The target is a bacterial polymerase beta nucleotidyltransferase domain-containing protein, with this sequence: MQIRERDLKILQAIFSRFASVRRVLLFGSRATGTARRASDIDLAVVAPEMSPSEWTELAEQVEESSIIYRIDLVRLDTLPEGTLKEYILREGIPIYQAGES

The starting design is a 66-residue minibinder: SRSEEFAREFHYNQTILKLYRFLRDRLAAIPPGDPDDPETIRRRAAIASLERDIARYEGILAAMAQ

The predicted pose of the binder on its target:
Amino acid sequence: MQIRERDLKILQAIFSRFASVRRVLLFGSRATGTARRASDIDLAVVAPEMSPSEWTELAEQVEESSIIYRIDLVRLDTLPEGTLKEYILREGIPIYQAGES
Amino acid sequence: SRSEEFAREFHYNQTILKLYRFLRDRLAAIPPGDPDDPETIRRRAAIASLERDIARYEGILAAMAQ
Repeated sequence: MQIRERDLKILQAIFSRFASVRRVLLFGSRATGTARRASDIDLAVVAPEMSPSEWTELAEQVEESSIIYRIDLVRLDTLPEGTLKEYILREGIPIYQAGES
Repeated sequence: SRSEEFAREFHYNQTILKLYRFLRDRLAAIPPGDPDDPETIRRRAAIASLERDIARYEGILAAMAQ
């Protein structure tokens, strides 16, 4: 997993502010170890009860963070069933989990 | 605003298209297997499905850019 510990903690703090976020998975090149220096951070958010306005607020907080890399957020629960969703669920690395405490 | 909503939708669609392409390329990089092997058949079907998704999103983004 190719993500700076500092950036990981920033992301976890942001996600913890949203009770509707159940899980976040890191996928793509940073999950597979093929990331280049400027690679995007690809995150899949599991939040089946999140409203559209909460999604916008989450995306804004991530964009406004001090993380210097582009962060691509995908809402996994709205992605259609198919190859991409299956890939993310199979290959994604959990970086945040809530609702277990 | 409408301009912010448009920009968010455009960027989200770009992200989804990038991910379809990433996965299609990853599957296509796997060496061809036995054409009768169920895994080879499933992988070819997955690639074809991703190519349709790519074309669909390329069309969406092209229309948004007009």

The site combines hydrophobic target residues (F27, V74, L84, Y87) with an acidic cluster (D40, D42, D72). The binder lays its first helix across them, while its second helix reaches target T83. Every structure and outcome here is computed, and none is measured. Substitutions are always in the binder, each made on the running best.

The first candidate is Y12E/A46L/R56E. In the first helix, Y12 rests on target V74 and hydrogen-bonds to the R75 backbone; in the second, A46 grazes target T83 and R56 has no steady partner. Is the prediction a gain, a loss, or a wash?

A large loss. The binder can no longer be placed on the target with confidence. A charge beside hydrophobic V74 may be costly, but the three substitutions cannot be separated here.

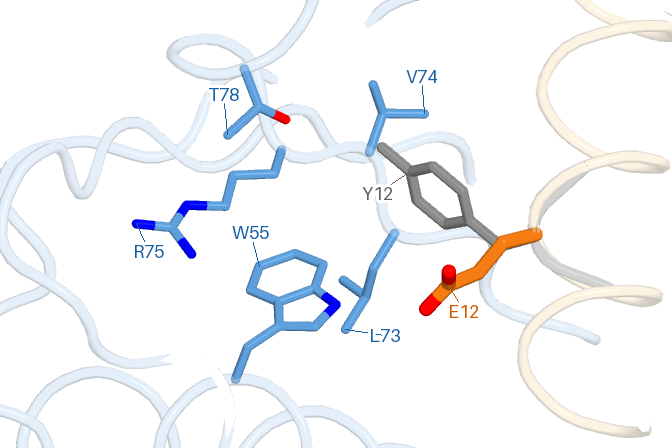
Y12E, laid onto the earlier pose near target W55, V74 and R75, with the old side chain gray, the new one orange and target residues blue. Each close-up shows one of several predicted models, with close polar atoms joined by dashes; the text follows the consensus of the predictions, so the two can differ.

Taken alone, A46L enlarges the alanine that grazes target T83. Is this candidate predicted to bind less well than the running best?

Yes, less well. Leucine still only brushes T83, so its bulk seems to buy nothing, though the contacts do not explain the decline.

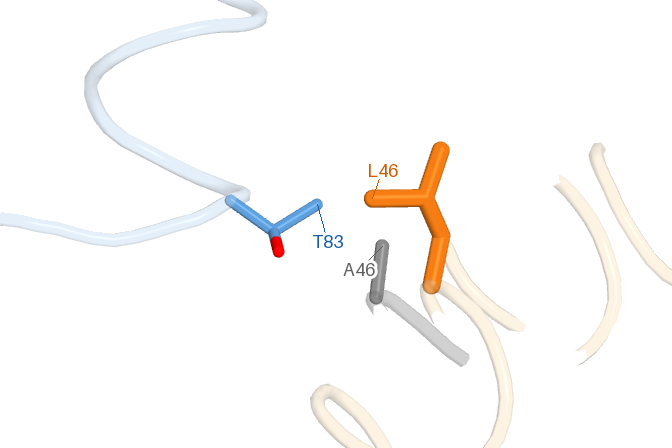
A46L beside target T83.

E9A removes a first-helix glutamate that has no lasting contact with the target. Is it true that this would impair recognition?

Not true; predicted recognition improves, and E9A is carried forward. A9 has no steady partner either, but binder I16 now reaches target L79. The benefit may be indirect, perhaps through alanine's preference for helices.

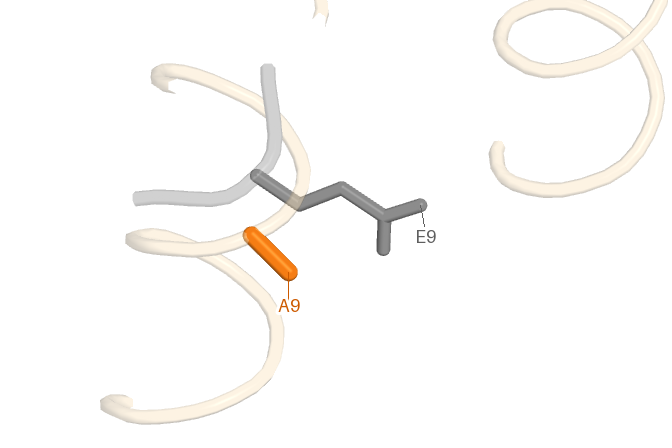
E9A, with no target residue close enough to be drawn.

Binder Y12 now lies against target W55 and V74 and bonds to the R75 backbone. After Y12H, should the binder hold on more or less avidly?

Far less avidly, the prediction says. Histidine makes no steady contact, and the interface shifts: binder K18, L19 and F22 gain contacts, while R8 and R26 lose salt bridges to target E63 and E91. That rearrangement may matter more than the missing tyrosine.

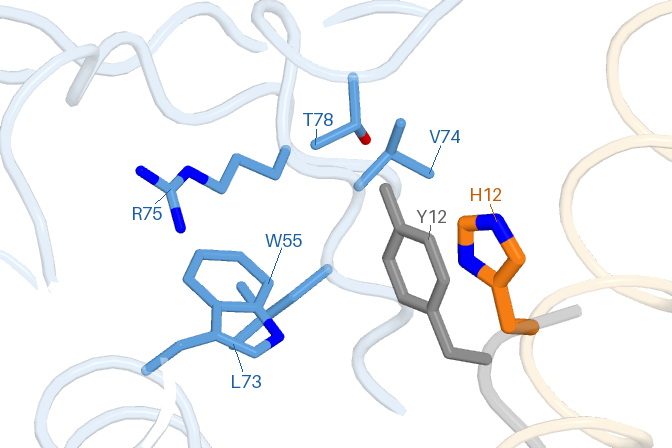
Y12H near target W55, V74 and R75.

S49Y puts an aromatic ring on the second helix, where serine just skims target T83. Would you expect a gain, a loss, or a wash?

A predicted loss. Tyrosine engages T83 no better, and although binder K18 gains a salt bridge to target D42, I16 parts from target L79. The ring may disturb how the helices sit.

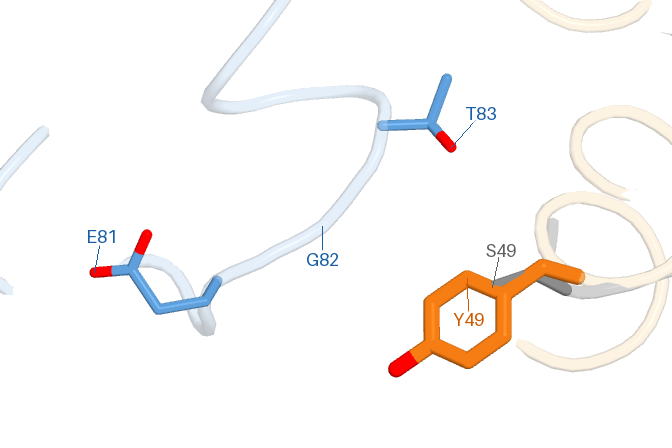
S49Y beside target E81, G82 and T83.

L19A trims a first-helix leucine that nestles against target F27 and L84. Does the modelled candidate bind less well than the running best?

No, it is predicted to bind better, and L19A stays. Alanine keeps both partners, binder F22 gains target G28 and S29, and K18 pairs with target D42, although R8 lets go of target E60 and E63. A smaller side chain plausibly lets this part of the helix settle closer.

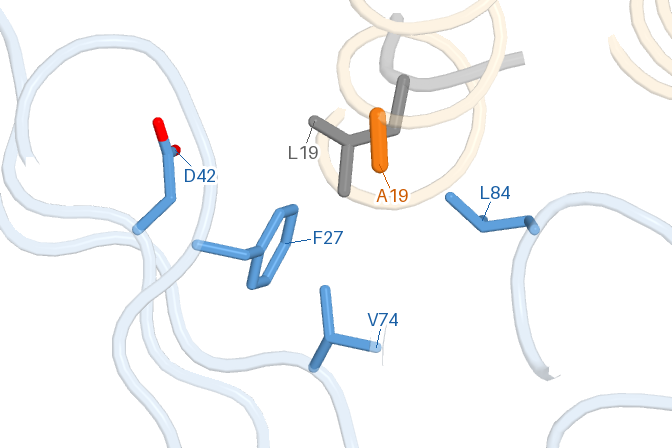
L19A among target F27, D42, V74 and L84.

A46Q offers a longer, polar side chain where alanine hardly reaches target T83. Suppose we claim that it impairs recognition. True?

Not true; predicted recognition stays about steady, and A46 remains. Glutamine does lean on T83, but this peripheral contact apparently adds little.

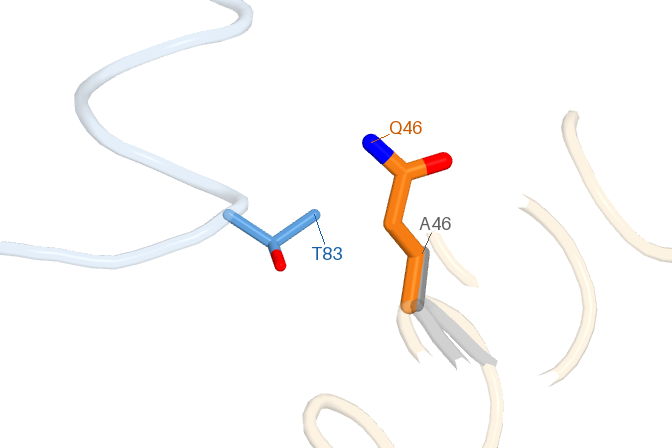
A46Q beside target T83.

Along the first helix, H11 hydrogen-bonds to target R70, F22 covers target G28, S29 and Y87, and R26 meets target T32 and Y87. After H11K/F22W/R26F, is binding more or less avid?

More avid, by prediction, and all three are carried forward. W22 spans target F27, G28, T32 and Y87, F26 rests on T32, and K11 only grazes E63. Binder S49 gains a hydrogen bond to target T83, while K18 loses target D42 and sits near the like-charged R70. Tryptophan's broad ring may suit this loop surface, but no single substitution can take the credit.

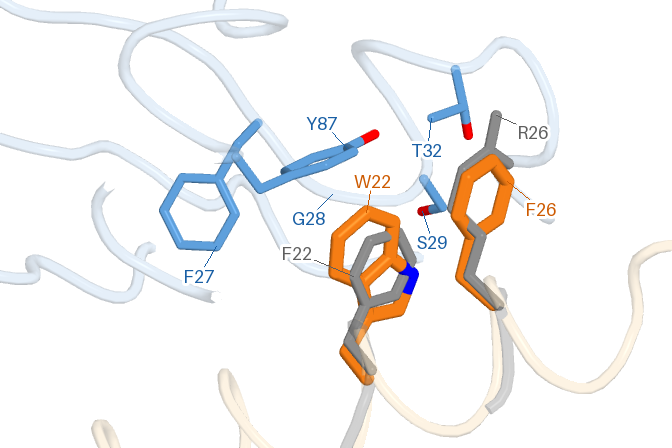
F22W and R26F with target F27, G28, S29, T32 and Y87.

Y12W/K18N/A19V alters three first-helix residues: Y12, on target W55 and the R75 backbone; K18, salt-bridged to target D40 and D72; and A19, against target F27 and L84. Gain, loss, or wash?

A large predicted loss. W12 merely brushes W55, N18 forms neither salt bridge, and although V19 keeps its partners, binder W22 loses target F27. Valine may crowd a spot where alanine outdid leucine, though the other substitutions could contribute.

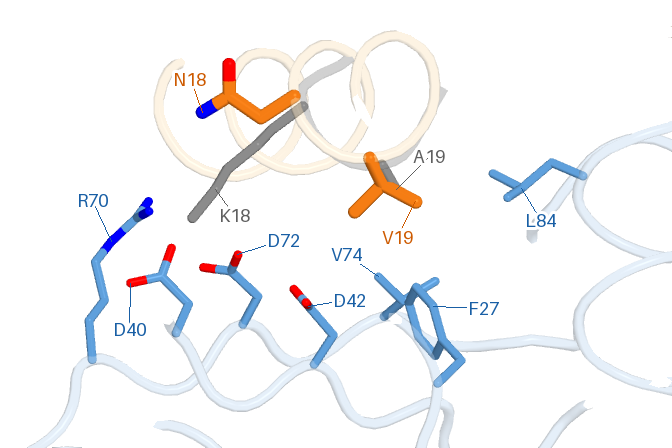
A19V and K18N near target F27, D40, D72 and L84.

Y12D/T15W/L50A replaces the same tyrosine, along with nearby T15, which lies on target D72, and second-helix L50, which lies on target T83. Is this candidate expected to bind less well?

Yes, far less well. D12 and A50 have no steady contacts, and W15 reaches target F27 and V74. Binder F26 gains target Y87, but I16 loses V74 and R8 loses T56. The bulky tryptophan, the new acid or the shortened residue 50 could each be responsible.

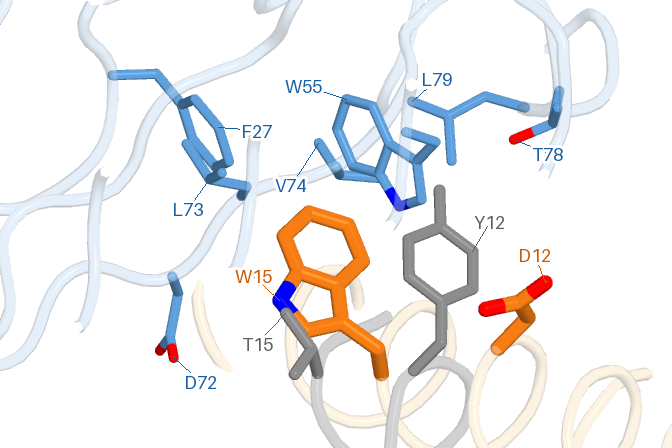
T15W and Y12D near target F27, W55, D72 and V74.

Y12S swaps the ring that meets target W55 and the R75 backbone for a small polar group. Is it true that recognition would suffer?

Not true; predicted recognition is about the same, and the running best keeps Y12. Serine holds no steady contact, and binder I16 slips off target V74. The tyrosine's contacts thus seem dispensable here; histidine's poor showing may reflect its own chemistry or the earlier design it was tried in.

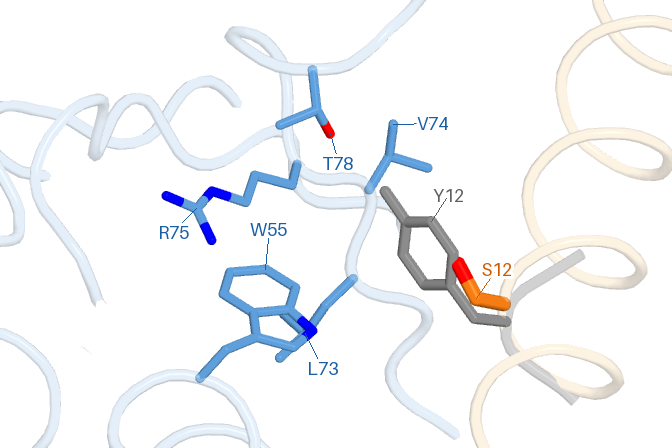
Y12S near target W55, V74 and R75.

K18N, now alone, removes the lysine that pairs with target D40 and D72. Does the binder then hold on more or less avidly?

Apparently neither; computed binding looks unchanged, and K18 stays. Asparagine finds no steady partner, but relief from repulsion by target R70 may offset the lost salt bridges. The decline with Y12W/K18N/A19V therefore probably involves its other substitutions.

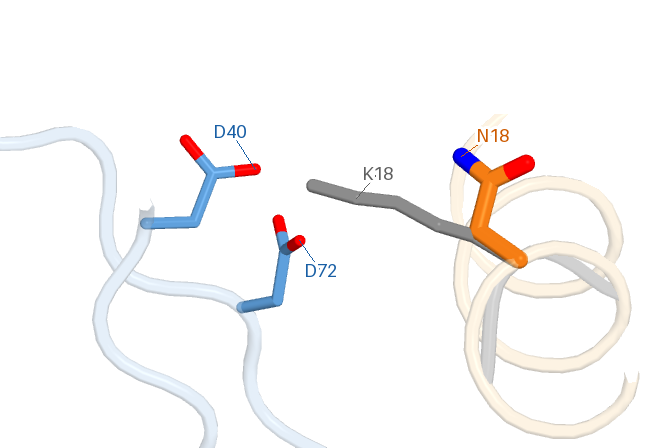
K18N beside target D40 and D72.

Y12A leaves only a methyl group where tyrosine touches target W55 and the R75 backbone. Does that come out as a gain, a loss, or a wash?

A predicted wash, so the running best stands. Like serine, alanine makes no lasting contact, and binder I16 loses target V74. This position seems to tolerate a small neutral residue.

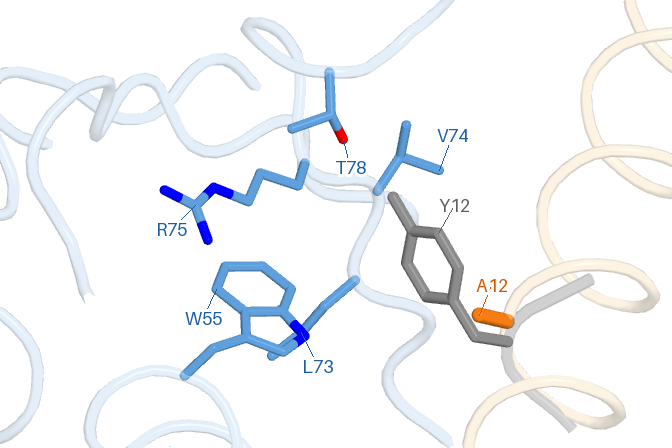
Y12A near target W55, V74 and R75.

K18Q/L23I/S49K involves both helices. Binder K18 pairs with target D40 and D72, L23 sits against target T83, L84 and Y87, and S49 hydrogen-bonds to T83. Does this candidate bind less well than the running best?

Yes, far less well in the prediction. Q18 hydrogen-bonds to target R70, but neither I23 nor K49 holds T83. Binder F26 gains target Y87, while I16 loses L79 and W22 loses T32. Since position 18 can give up its charge, the substitutions around T83 are the likelier cause, though neither is tested alone.

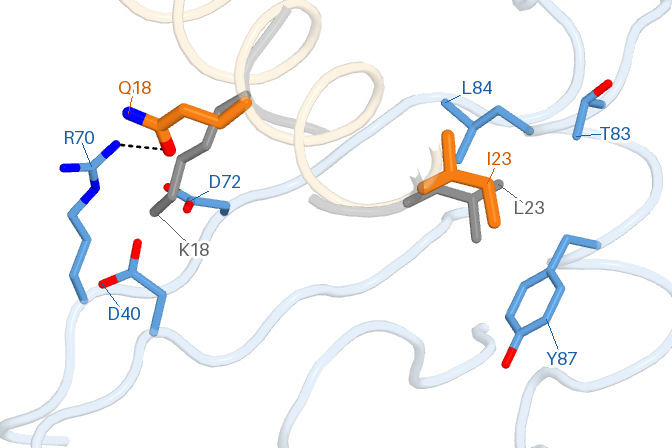
L23I and K18Q with target D40, R70, D72, T83, L84 and Y87.

R8K keeps a positive charge early in the first helix, where arginine leans on target T56. Would it be true to say that this impairs recognition?

Not true; modelled recognition holds steady, and R8 is retained. Lysine keeps T56 and adds a salt bridge to target E60, perhaps too exposed to water to be worth much.

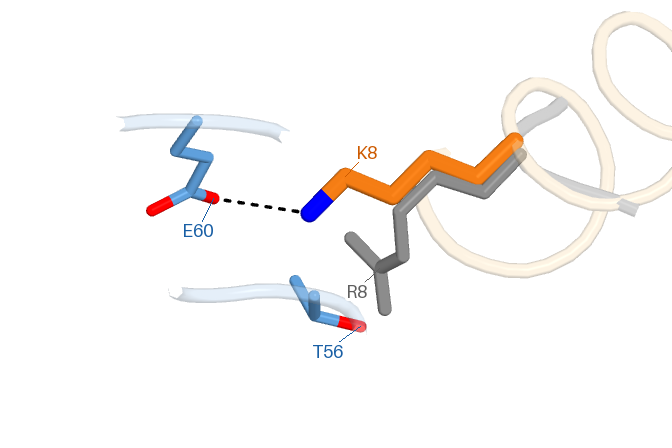
R8K beside target T56 and E60.

Y57F removes the hydroxyl from a second-helix tyrosine that lightly touches target P80. Is binding afterward more or less avid?

Apparently neither; predicted binding is about the same, and Y57 stays. Phenylalanine has no steady contact, which suggests that the touch on P80 contributes little.

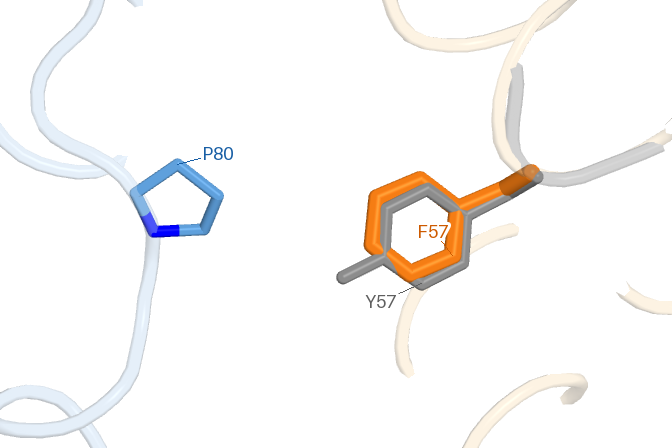
Y57F near target P80.

The best design overall carries E9A/H11K/L19A/F22W/R26F and is predicted to bind far better than the start, with a confidently modelled interface. Its sequence is: SRSEEFARAFKYNQTILKAYRWLRDFLAAIPPGDPDDPETIRRRAAIASLERDIARYEGILAAMAQ

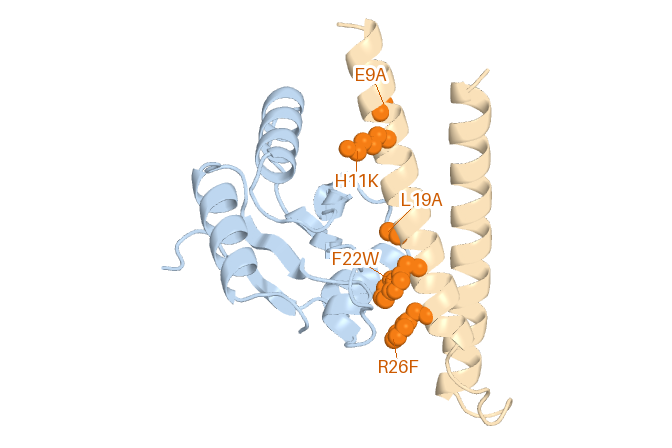
The final complex, with the target pale blue, the binder pale orange and the side chains that differ from the start as orange spheres.

Against this target, the predictions favor a first helix with a hydrophobic face: I16 on target V74 and L79, Y20 on L84, and L23 on T83, L84 and Y87. They prefer small alanine at binder position 19, facing target F27 and L84, and also at position 9, off the interface. Aromatic W22 and F26, introduced together with K11, cover the target around F27 to T32. From the second helix, S49 and L50 hold target T83.

The salt bridges of binder K18 appear replaceable, and position 12 accepts tyrosine, serine or alanine. The predictions disfavor histidine at 12, leucine at 46 and tyrosine at 49, each tried alone. They also go against the combinations that put an acid or tryptophan at 12, enlarge 15 or 19, or loosen the hold on target T83.